# Reading a minibinder interface, swap by swap

The starting design was a 63-residue minibinder with three helices, set against a methylated-DNA-[protein]-cysteine S-methyltransferase DNA binding domain-containing protein from the Terrabacteria group. All structures and binding effects described here were predicted by computation, not measured in a laboratory.

Target sequence: MDLIGGQRQGRESRIPGIIERIRSIPRGCVQTYGGIDPEAPRLVGRVLATTHLGLPWHRVVRADGTIPKGVVQRRLLAKEGVPMHGDRVDLDRARAQDPRRPRQTPTHA

Starting binder: SKEEREIREGLLMLVRRYRAENYPPGEKLSKEQWEEIYRSIVETMDLTEKEKRILKEVIKELQ

Computed backbone of the complex, before any changes:
């Protein structure tokens, strides 16, 4: 029994928003699992693993910039010009920002 | 190996994306359509011979 009301926010209700946020990641940018859904980053991963939609899954990376799908994902990101530090995405340069928020302060996680 | 598993998963995701972008969901694809997916991925990615072999295995499993 969830004491916080997690039952009322069934995981299925979050999926459309997760999909929309993934679709909205611009070419050349990335987002982290937590950046897409801070309350359900594991659900983000499951959506990507099970969806039959043509989502830009390669633009979703881990919080430390590591790439879960290895060299294939890295090559897709490189073709889009995503800034890299070795095998990791340079999140300070590559993380997508809301176009309505020109704030330049470095984001935390 | 773990490295091959990561390559396989990435290629699987790429095949699923190509299929979703080009063909109706749930439709059984012809041999020619699967060959087109293979060639499109090879032409847009700079795959090693090992990766091409894994891609063929992934596509075979999806057929």
């Amino acid at each position: 029994m969830d004491l916080i009301g997690g039952q009322r926010q069934g995981r299925e209700s979050r999926i459309p928003g997760i999909i929309e946020r993934i679709r909205s990641i611009p070419r050349g940018c990335v987002q982290t699992y937590g950046g897409i859904d801070p309350e359900a980053p594991r659900l983000v991963g499951r959506v990507l693993a099970t969806t039959h939609l043509g989502l830009p899954w390669h633009r979703v990376v881990r919080a430390d910039g590591t790439i879960p799908k290895g060299v294939v994902q890295r090559r897709l990101l490189a073709k889009e010009g995503v800034p890299m530090h070795g095998d990791r995405v340079d999140l300070d340069r590559a993380r997508a920002q809301d176009p309505r928020r020109p704030r330049q302060t470095p984001t935390h996680a | 190996s773990k490295e091959e598993r990561e390559i396989r998963e990435g290629l699987l995701m790429l095949v699923r994306r190509y299929r979703a972008e080009n063909y109706p969901p749930g439709e059984k694809l012809s041999k020619e359509q699967w060959e087109e997916i293979y060639r499109s991925i090879v032409e847009t990615m700079d795959l090693t011979e090992k990766e091409k072999r894994i891609l063929k295995e992934v596509i075979k499993e999806l057929q």

Helix 1 supplied most of the interface. Its I7, L11, M13 and L14 covered a hydrophobic target patch formed by W57, V71, V72 and L76, while its R16 and R17 made hydrogen bonds nearby. From helix 2, M45 rested on target R75 and L76, and from helix 3, E51 formed a salt bridge with target R75.

Each step altered the parent sequence, meaning the best design up to that point.

## Helix 1 and the face it covered

The first swap was E9G, which removed a binder glutamate that lay against target K69. Judged against the parent sequence, it conferred improved predicted binding and was kept. The glycine only grazed K69, so the contacts did not explain the gain.

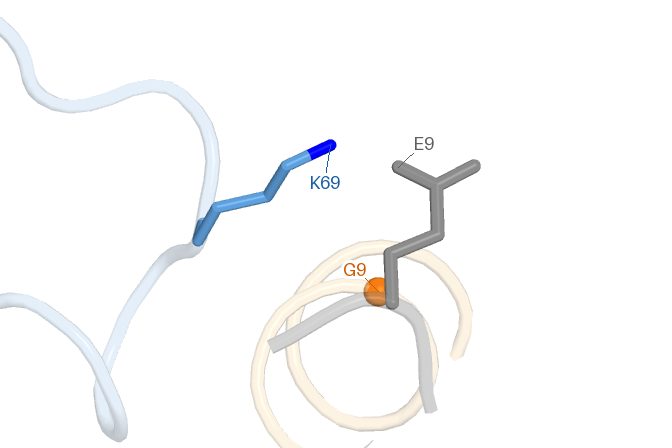
Binder swap E9G beside target K69, with the old side chain in gray, the new in orange and target residues in blue. Only one of the repeated predictions is pictured each time, with dashes for its possible hydrogen bonds; a bond that most other predictions lack is treated as absent in the text.

The next step combined E6A, R17Y, E21W and L47Q. Binder R17 had leaned on target G54 and W57 and hydrogen-bonded to H58. Binder E6 had skimmed target P68 to G70, binder L47 had brushed target R75, and E21 had no lasting contact. The variant gave a large loss in predicted affinity and was dropped. It could not be placed reliably on the target. Losing the arginine's contacts may have mattered, but no single swap could be blamed.

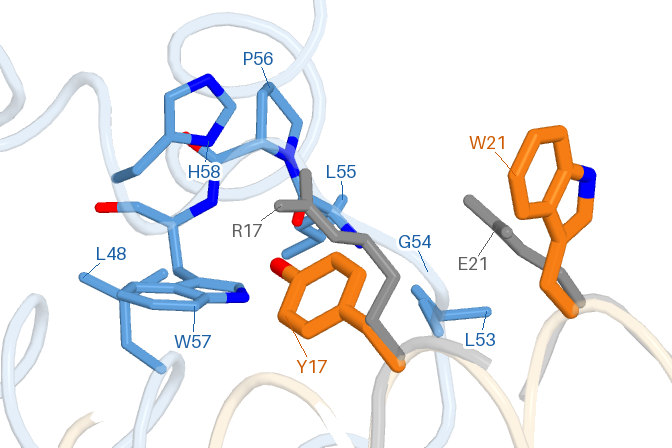
R17Y and E21W, overlaid on the earlier pose, near target L48 and L53 to H58.

G10F put an aromatic ring on a binder position that lightly touched target W57, K69 and V72. Introducing it was predicted to lower binding sharply, and G10 stayed. No dependable bound structure emerged. The helix probably ran too close to the target here to admit a ring.

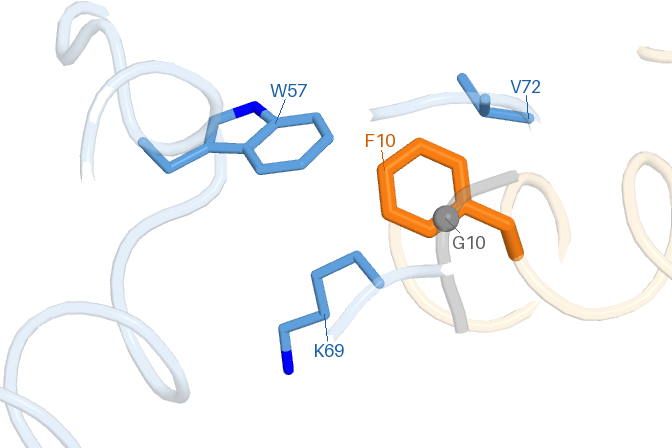
G10F with target W57, K69 and V72.

I7R replaced the binder isoleucine resting on target V71. Swapped into the parent sequence, it severely impaired modelled binding and was discarded. The binder's placement became uncertain, plausibly because a long, charged side chain was a poor partner for valine.

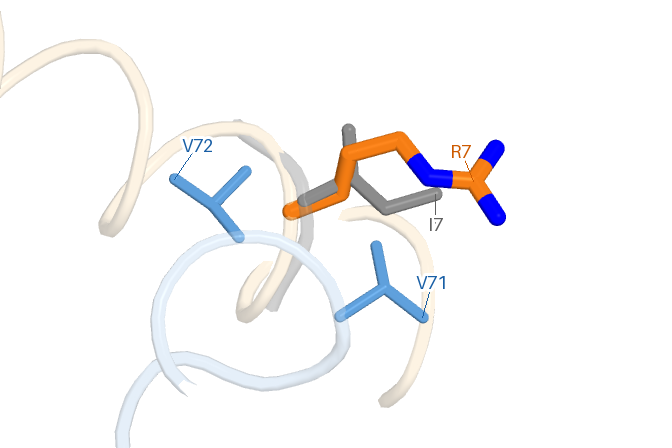
I7R with target V71 and V72.

M13F, R17N, M45Y and L55F came together. Binder M13 had met target W57 through packing and a backbone hydrogen bond, R17 had engaged target G54, W57 and H58, and M45 had covered target R75 and L76. The binder's own L55 had no regular partner. Under these swaps, predicted affinity went far down, and none was kept. No convincing complex formed. Added aromatic bulk may have crowded the interface, though the individual effects were not separable.

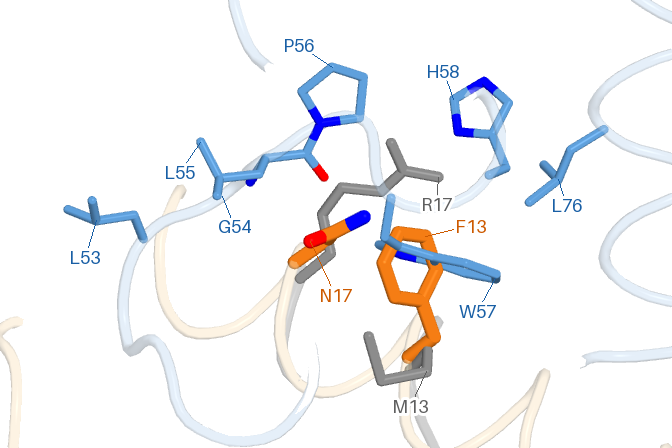
R17N and M13F, overlaid on the earlier pose, with target L53 to H58 and L76.

## The edges at target R75 and L53

E51L exchanged the binder glutamate paired with target R75 for leucine. Bearing this substitution, the binder was expected to bind less strongly, so E51 remained. The leucine settled against target V71, but that hydrophobic contact apparently did not repay the lost salt bridge.

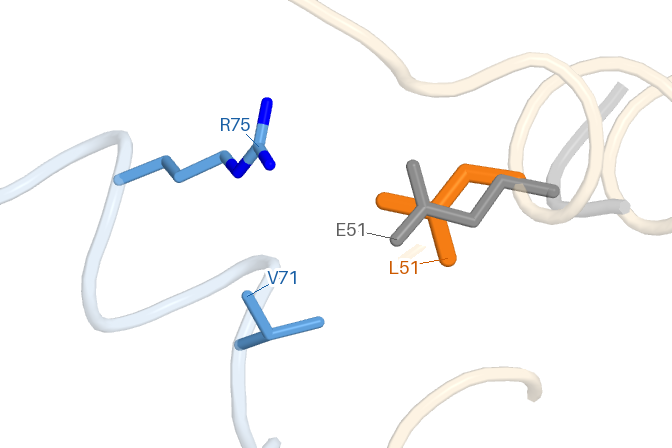
E51L with target V71 and R75.

A20S added a hydroxyl to the binder alanine that sat against target L53. Compared with the parent sequence, it conferred diminished predicted binding and was set aside. Serine made only glancing contact with target H52, L53 and G54, and binder R17 lost its packing against G54. A nonpolar methyl group probably suited the target leucine better.

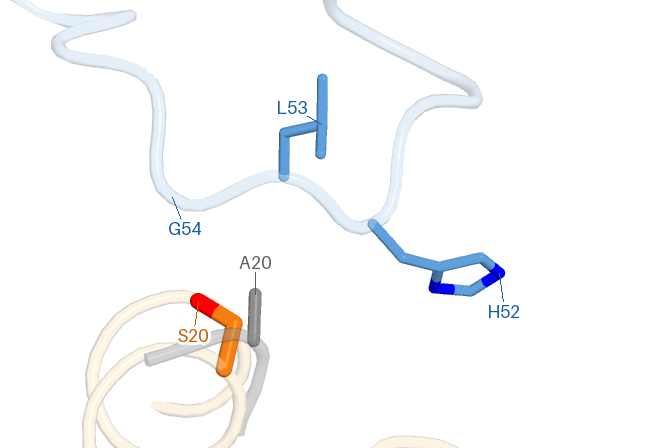
A20S with target H52, L53 and G54.

## The middle of helix 1

L14M changed the binder leucine lodged among target W57, V72 and L76. The variant showed a gain in predicted affinity and became the parent sequence. Methionine kept V72 and L76, though not W57. Binder R17 traded its hydrogen bond to target H58 for contact with target L55 and P56, and binder M45 reached target V72. The flexible, unbranched side chain may have let the surrounding surfaces settle together.

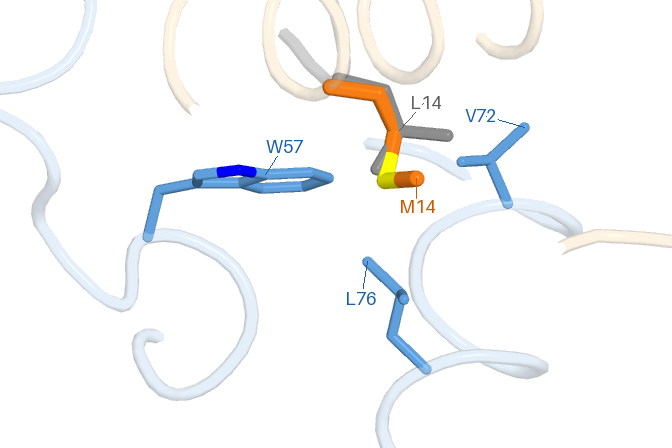
L14M with target W57, V72 and L76.

R16A shortened the binder arginine that hydrogen-bonded to the backbone of target A49 and T51. Introducing it lowered computed binding greatly, and R16 was retained. Alanine had no persistent target contact, while binder R17 regained target H58 but left G54, L55 and P56. Arginine's reach and hydrogen-bond donors had likely anchored this part of the helix.

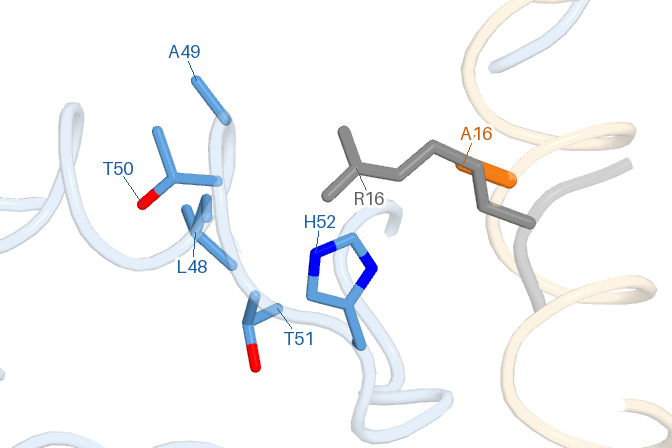
R16A with target L48 to H52.

## The target loop at K69 and G70

E6H replaced the binder glutamate that now lay against target G70. Placed in the parent sequence, the change badly impaired predicted binding and was dropped. Histidine only brushed target K69 and G70, and binder R17 again exchanged target L55 and P56 for the H58 hydrogen bond. A rigid ring may have followed this loop less well than a flexible chain.

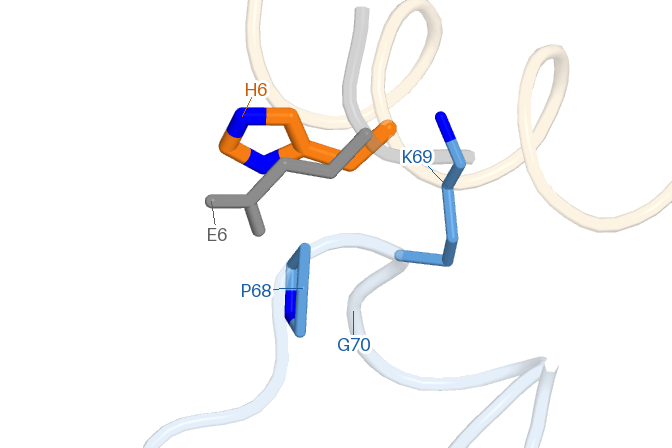
E6H with target P68, K69 and G70.

E6Q turned the same glutamate, over target G70, into its neutral amide. Under this swap, modelled affinity went up, and Q6 was carried forward. Glutamine lay against both K69 and G70 of the target. Together with the histidine result, this suggested that the loop suited glutamate's length and flexibility but did not need its charge.

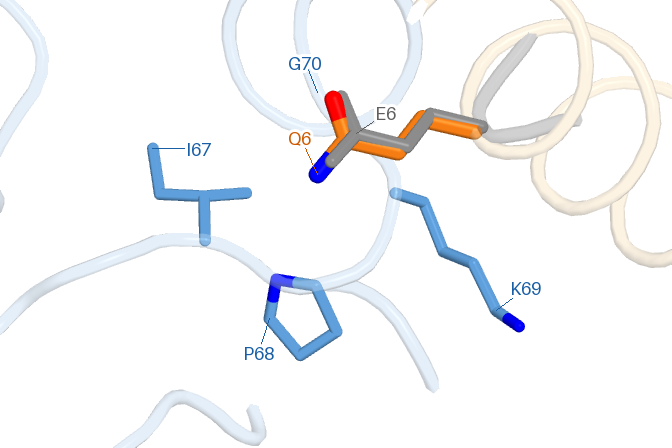
E6Q with target I67 to G70.

## The hydrophobic patch and its polar rim

T44E altered a binder residue in helix 2 that had a backbone hydrogen bond with target K79. With this substitution, the binder was predicted to bind less strongly, and T44 stayed. The hydrogen bond survived, but no salt bridge to the lysine appeared. Binder M14 shifted from target V72 to W57, and binder R17 lost target L55 and P56, so the cost may have come from a change in how the binder sat.

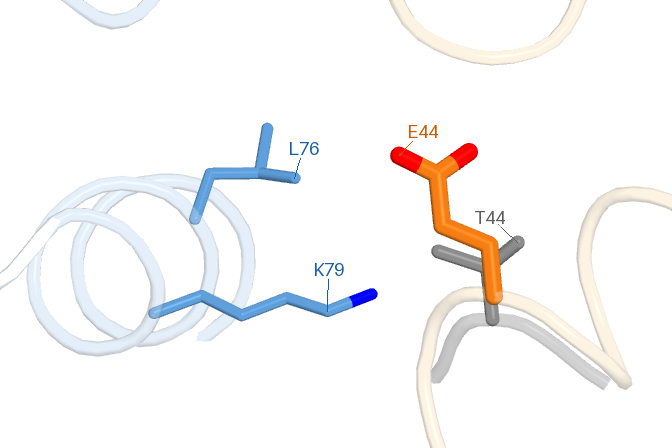
T44E with target L76 and K79.

M14A trimmed the binder methionine touching target V72 and L76. Judged against the parent sequence, it conferred much weaker predicted binding and was rejected. Alanine made just faint contact with target W57, and binder M45 lost its hold on target R75. The position evidently needed enough hydrophobic volume to reach the patch, which leucine and methionine both had.

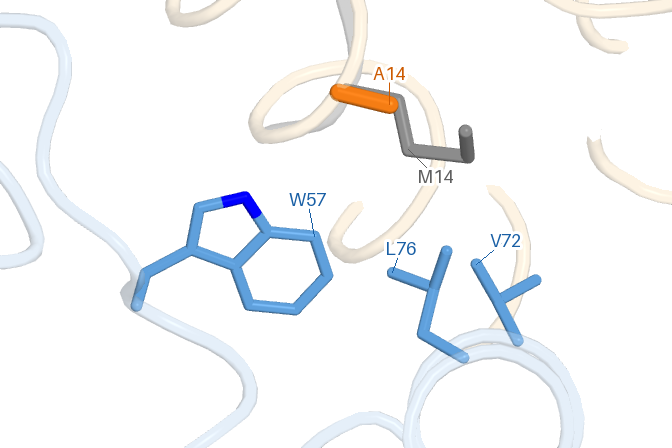
M14A with target W57, V72 and L76.

R17N, now alone, replaced the binder arginine lying along target G54, L55 and P56. The variant came out at about parity in predicted affinity, and the parent sequence stood. Asparagine kept the G54 contact and hydrogen-bonded to the backbone of target L55, which perhaps offset the lost packing.

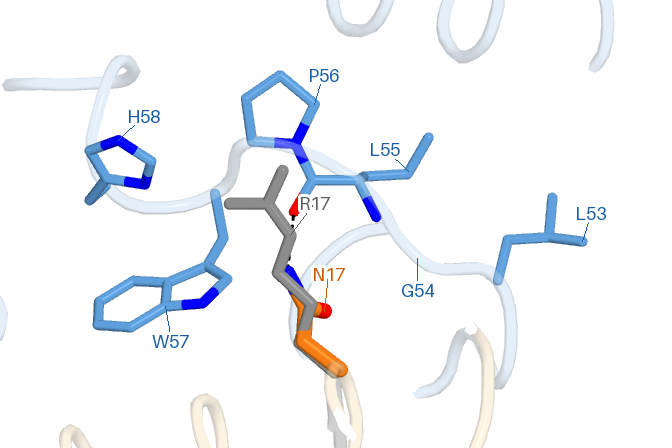
R17N with target L53 to H58.

E51W put tryptophan in place of the binder's salt-bridge partner for target R75. Introducing it was predicted to lower binding steeply, and it was not adopted. The binder had no trustworthy position on the target. The ring's bulk probably compounded the loss of the charge pair.

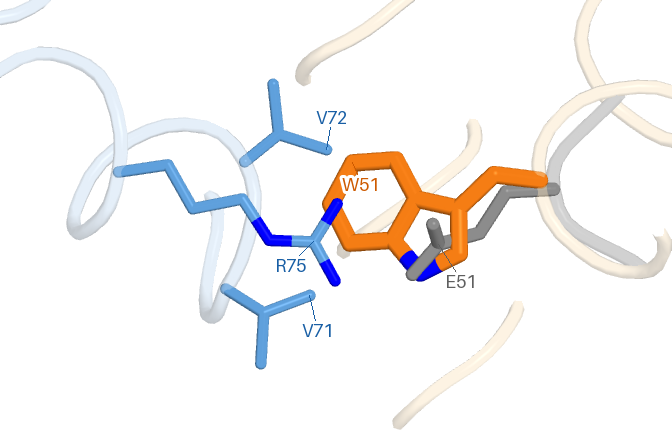
E51W, overlaid on the earlier pose, with target V71, V72 and R75.

Another step joined I7T, R17N, K31D and M45L. Binder I7 had rested on target V71, R17 on target G54 to P56, and M45 on target V72, R75 and L76, while K31 had no stable contact. Swapped into the parent sequence, the set boosted computed binding, and all four were kept.

Binder T7 only skimmed target V71 and V72, N17 again touched target G54 and bonded to the L55 backbone, and D31 found no steady partner. Binder L45 covered target V72 and L76 and made a backbone hydrogen bond with R75, while binder M14 added target W57. R17N alone had been roughly neutral, so the gain presumably involved the other swaps, though none could be singled out.

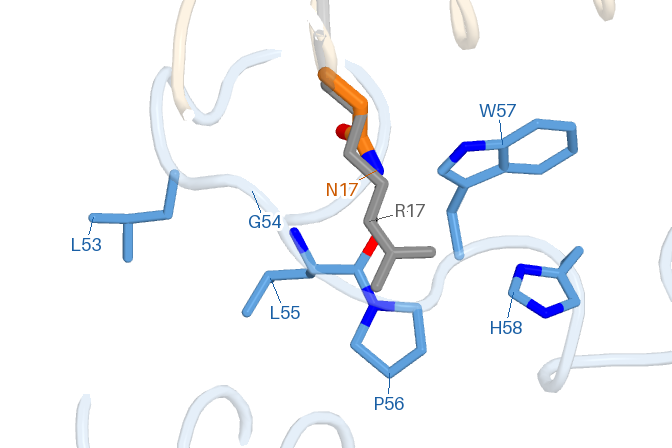
R17N, from the combined step, with target L53 to H58.

E51F substituted phenylalanine for the binder glutamate still paired with target R75. Under this swap, predicted affinity went down, and E51 stayed. The ring leaned on target V71, and binder D46 gained a backbone hydrogen bond with R75. As with leucine, the new contacts seemed to be worth less than the salt bridge.

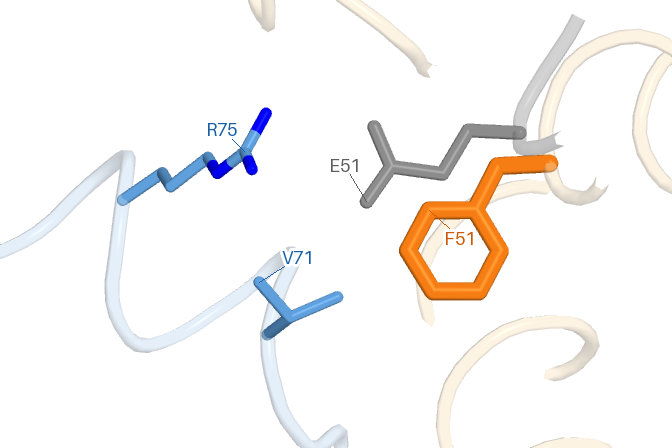
E51F with target V71 and R75.

Q6E, G10I, M13L and T48D were made together. Binder Q6 had lain against target K69 and G70, and M13 against target W57. Binder G10 had grazed target W57, K69 and V72, as T48 had target R75. Bearing these substitutions, the binder was expected to bind far less strongly, and the parent sequence stood. No reliable arrangement of the complex was found. Crowding at position 10 would have fitted the G10F result, and Q6E undid an earlier gain, but neither cause was isolated here.

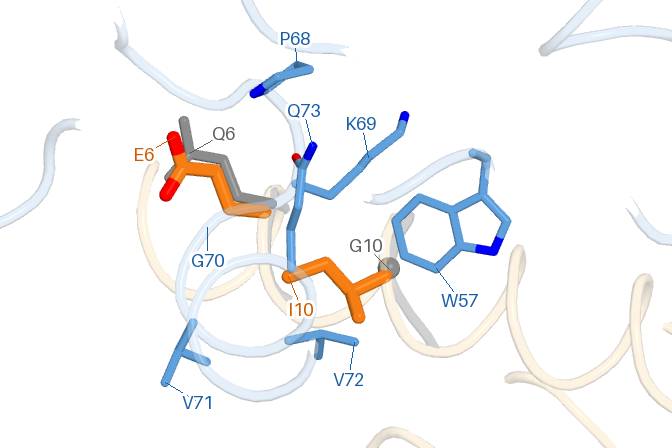
Q6E and G10I, overlaid on the earlier pose, with target W57 and P68 to Q73.

## The whole interface

The best design carried E6Q, I7T, E9G, L14M, R17N, K31D and M45L, and its predicted binding was far better than that of the start.

Final binder: SKEERQTRGGLLMMVRNYRAENYPPGEKLSDEQWEEIYRSIVETLDLTEKEKRILKEVIKELQ

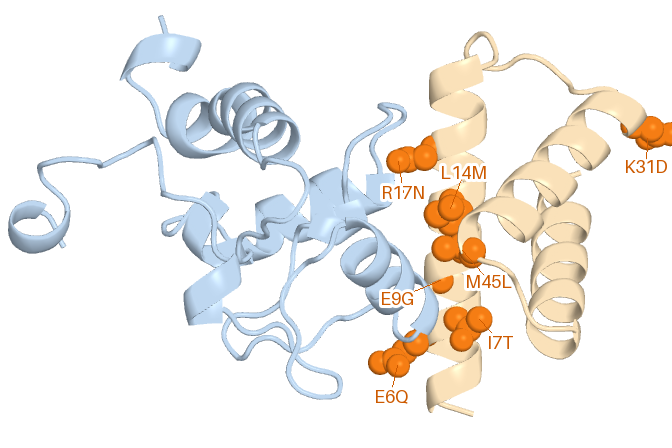
The final complex, with the target in pale blue, the binder in pale orange and side chains that differ from the start as orange spheres.

The predictions favored a hydrophobic center, with binder L11, M13, M14 and L45 over target W57, V72 and L76. At position 14, methionine did better than leucine and far better than alanine. Around that center, they favored binder R16 bonded to the backbone of target A49, and binder E51 paired with target R75. Binder position 17 served about equally with arginine or asparagine. Position 6 did best with glutamine along target K69 and G70, and position 20 with a small nonpolar side chain against target L53. Glycine was preferred to glutamate at position 9, for no clear reason.

The predictions disfavored bulk at binder position 10, arginine at 7, histidine at 6, serine at 20 and glutamate at 44. They also argued against cutting positions 14 or 16 back to alanine, and against trading the salt bridge at 51 for hydrophobic contact.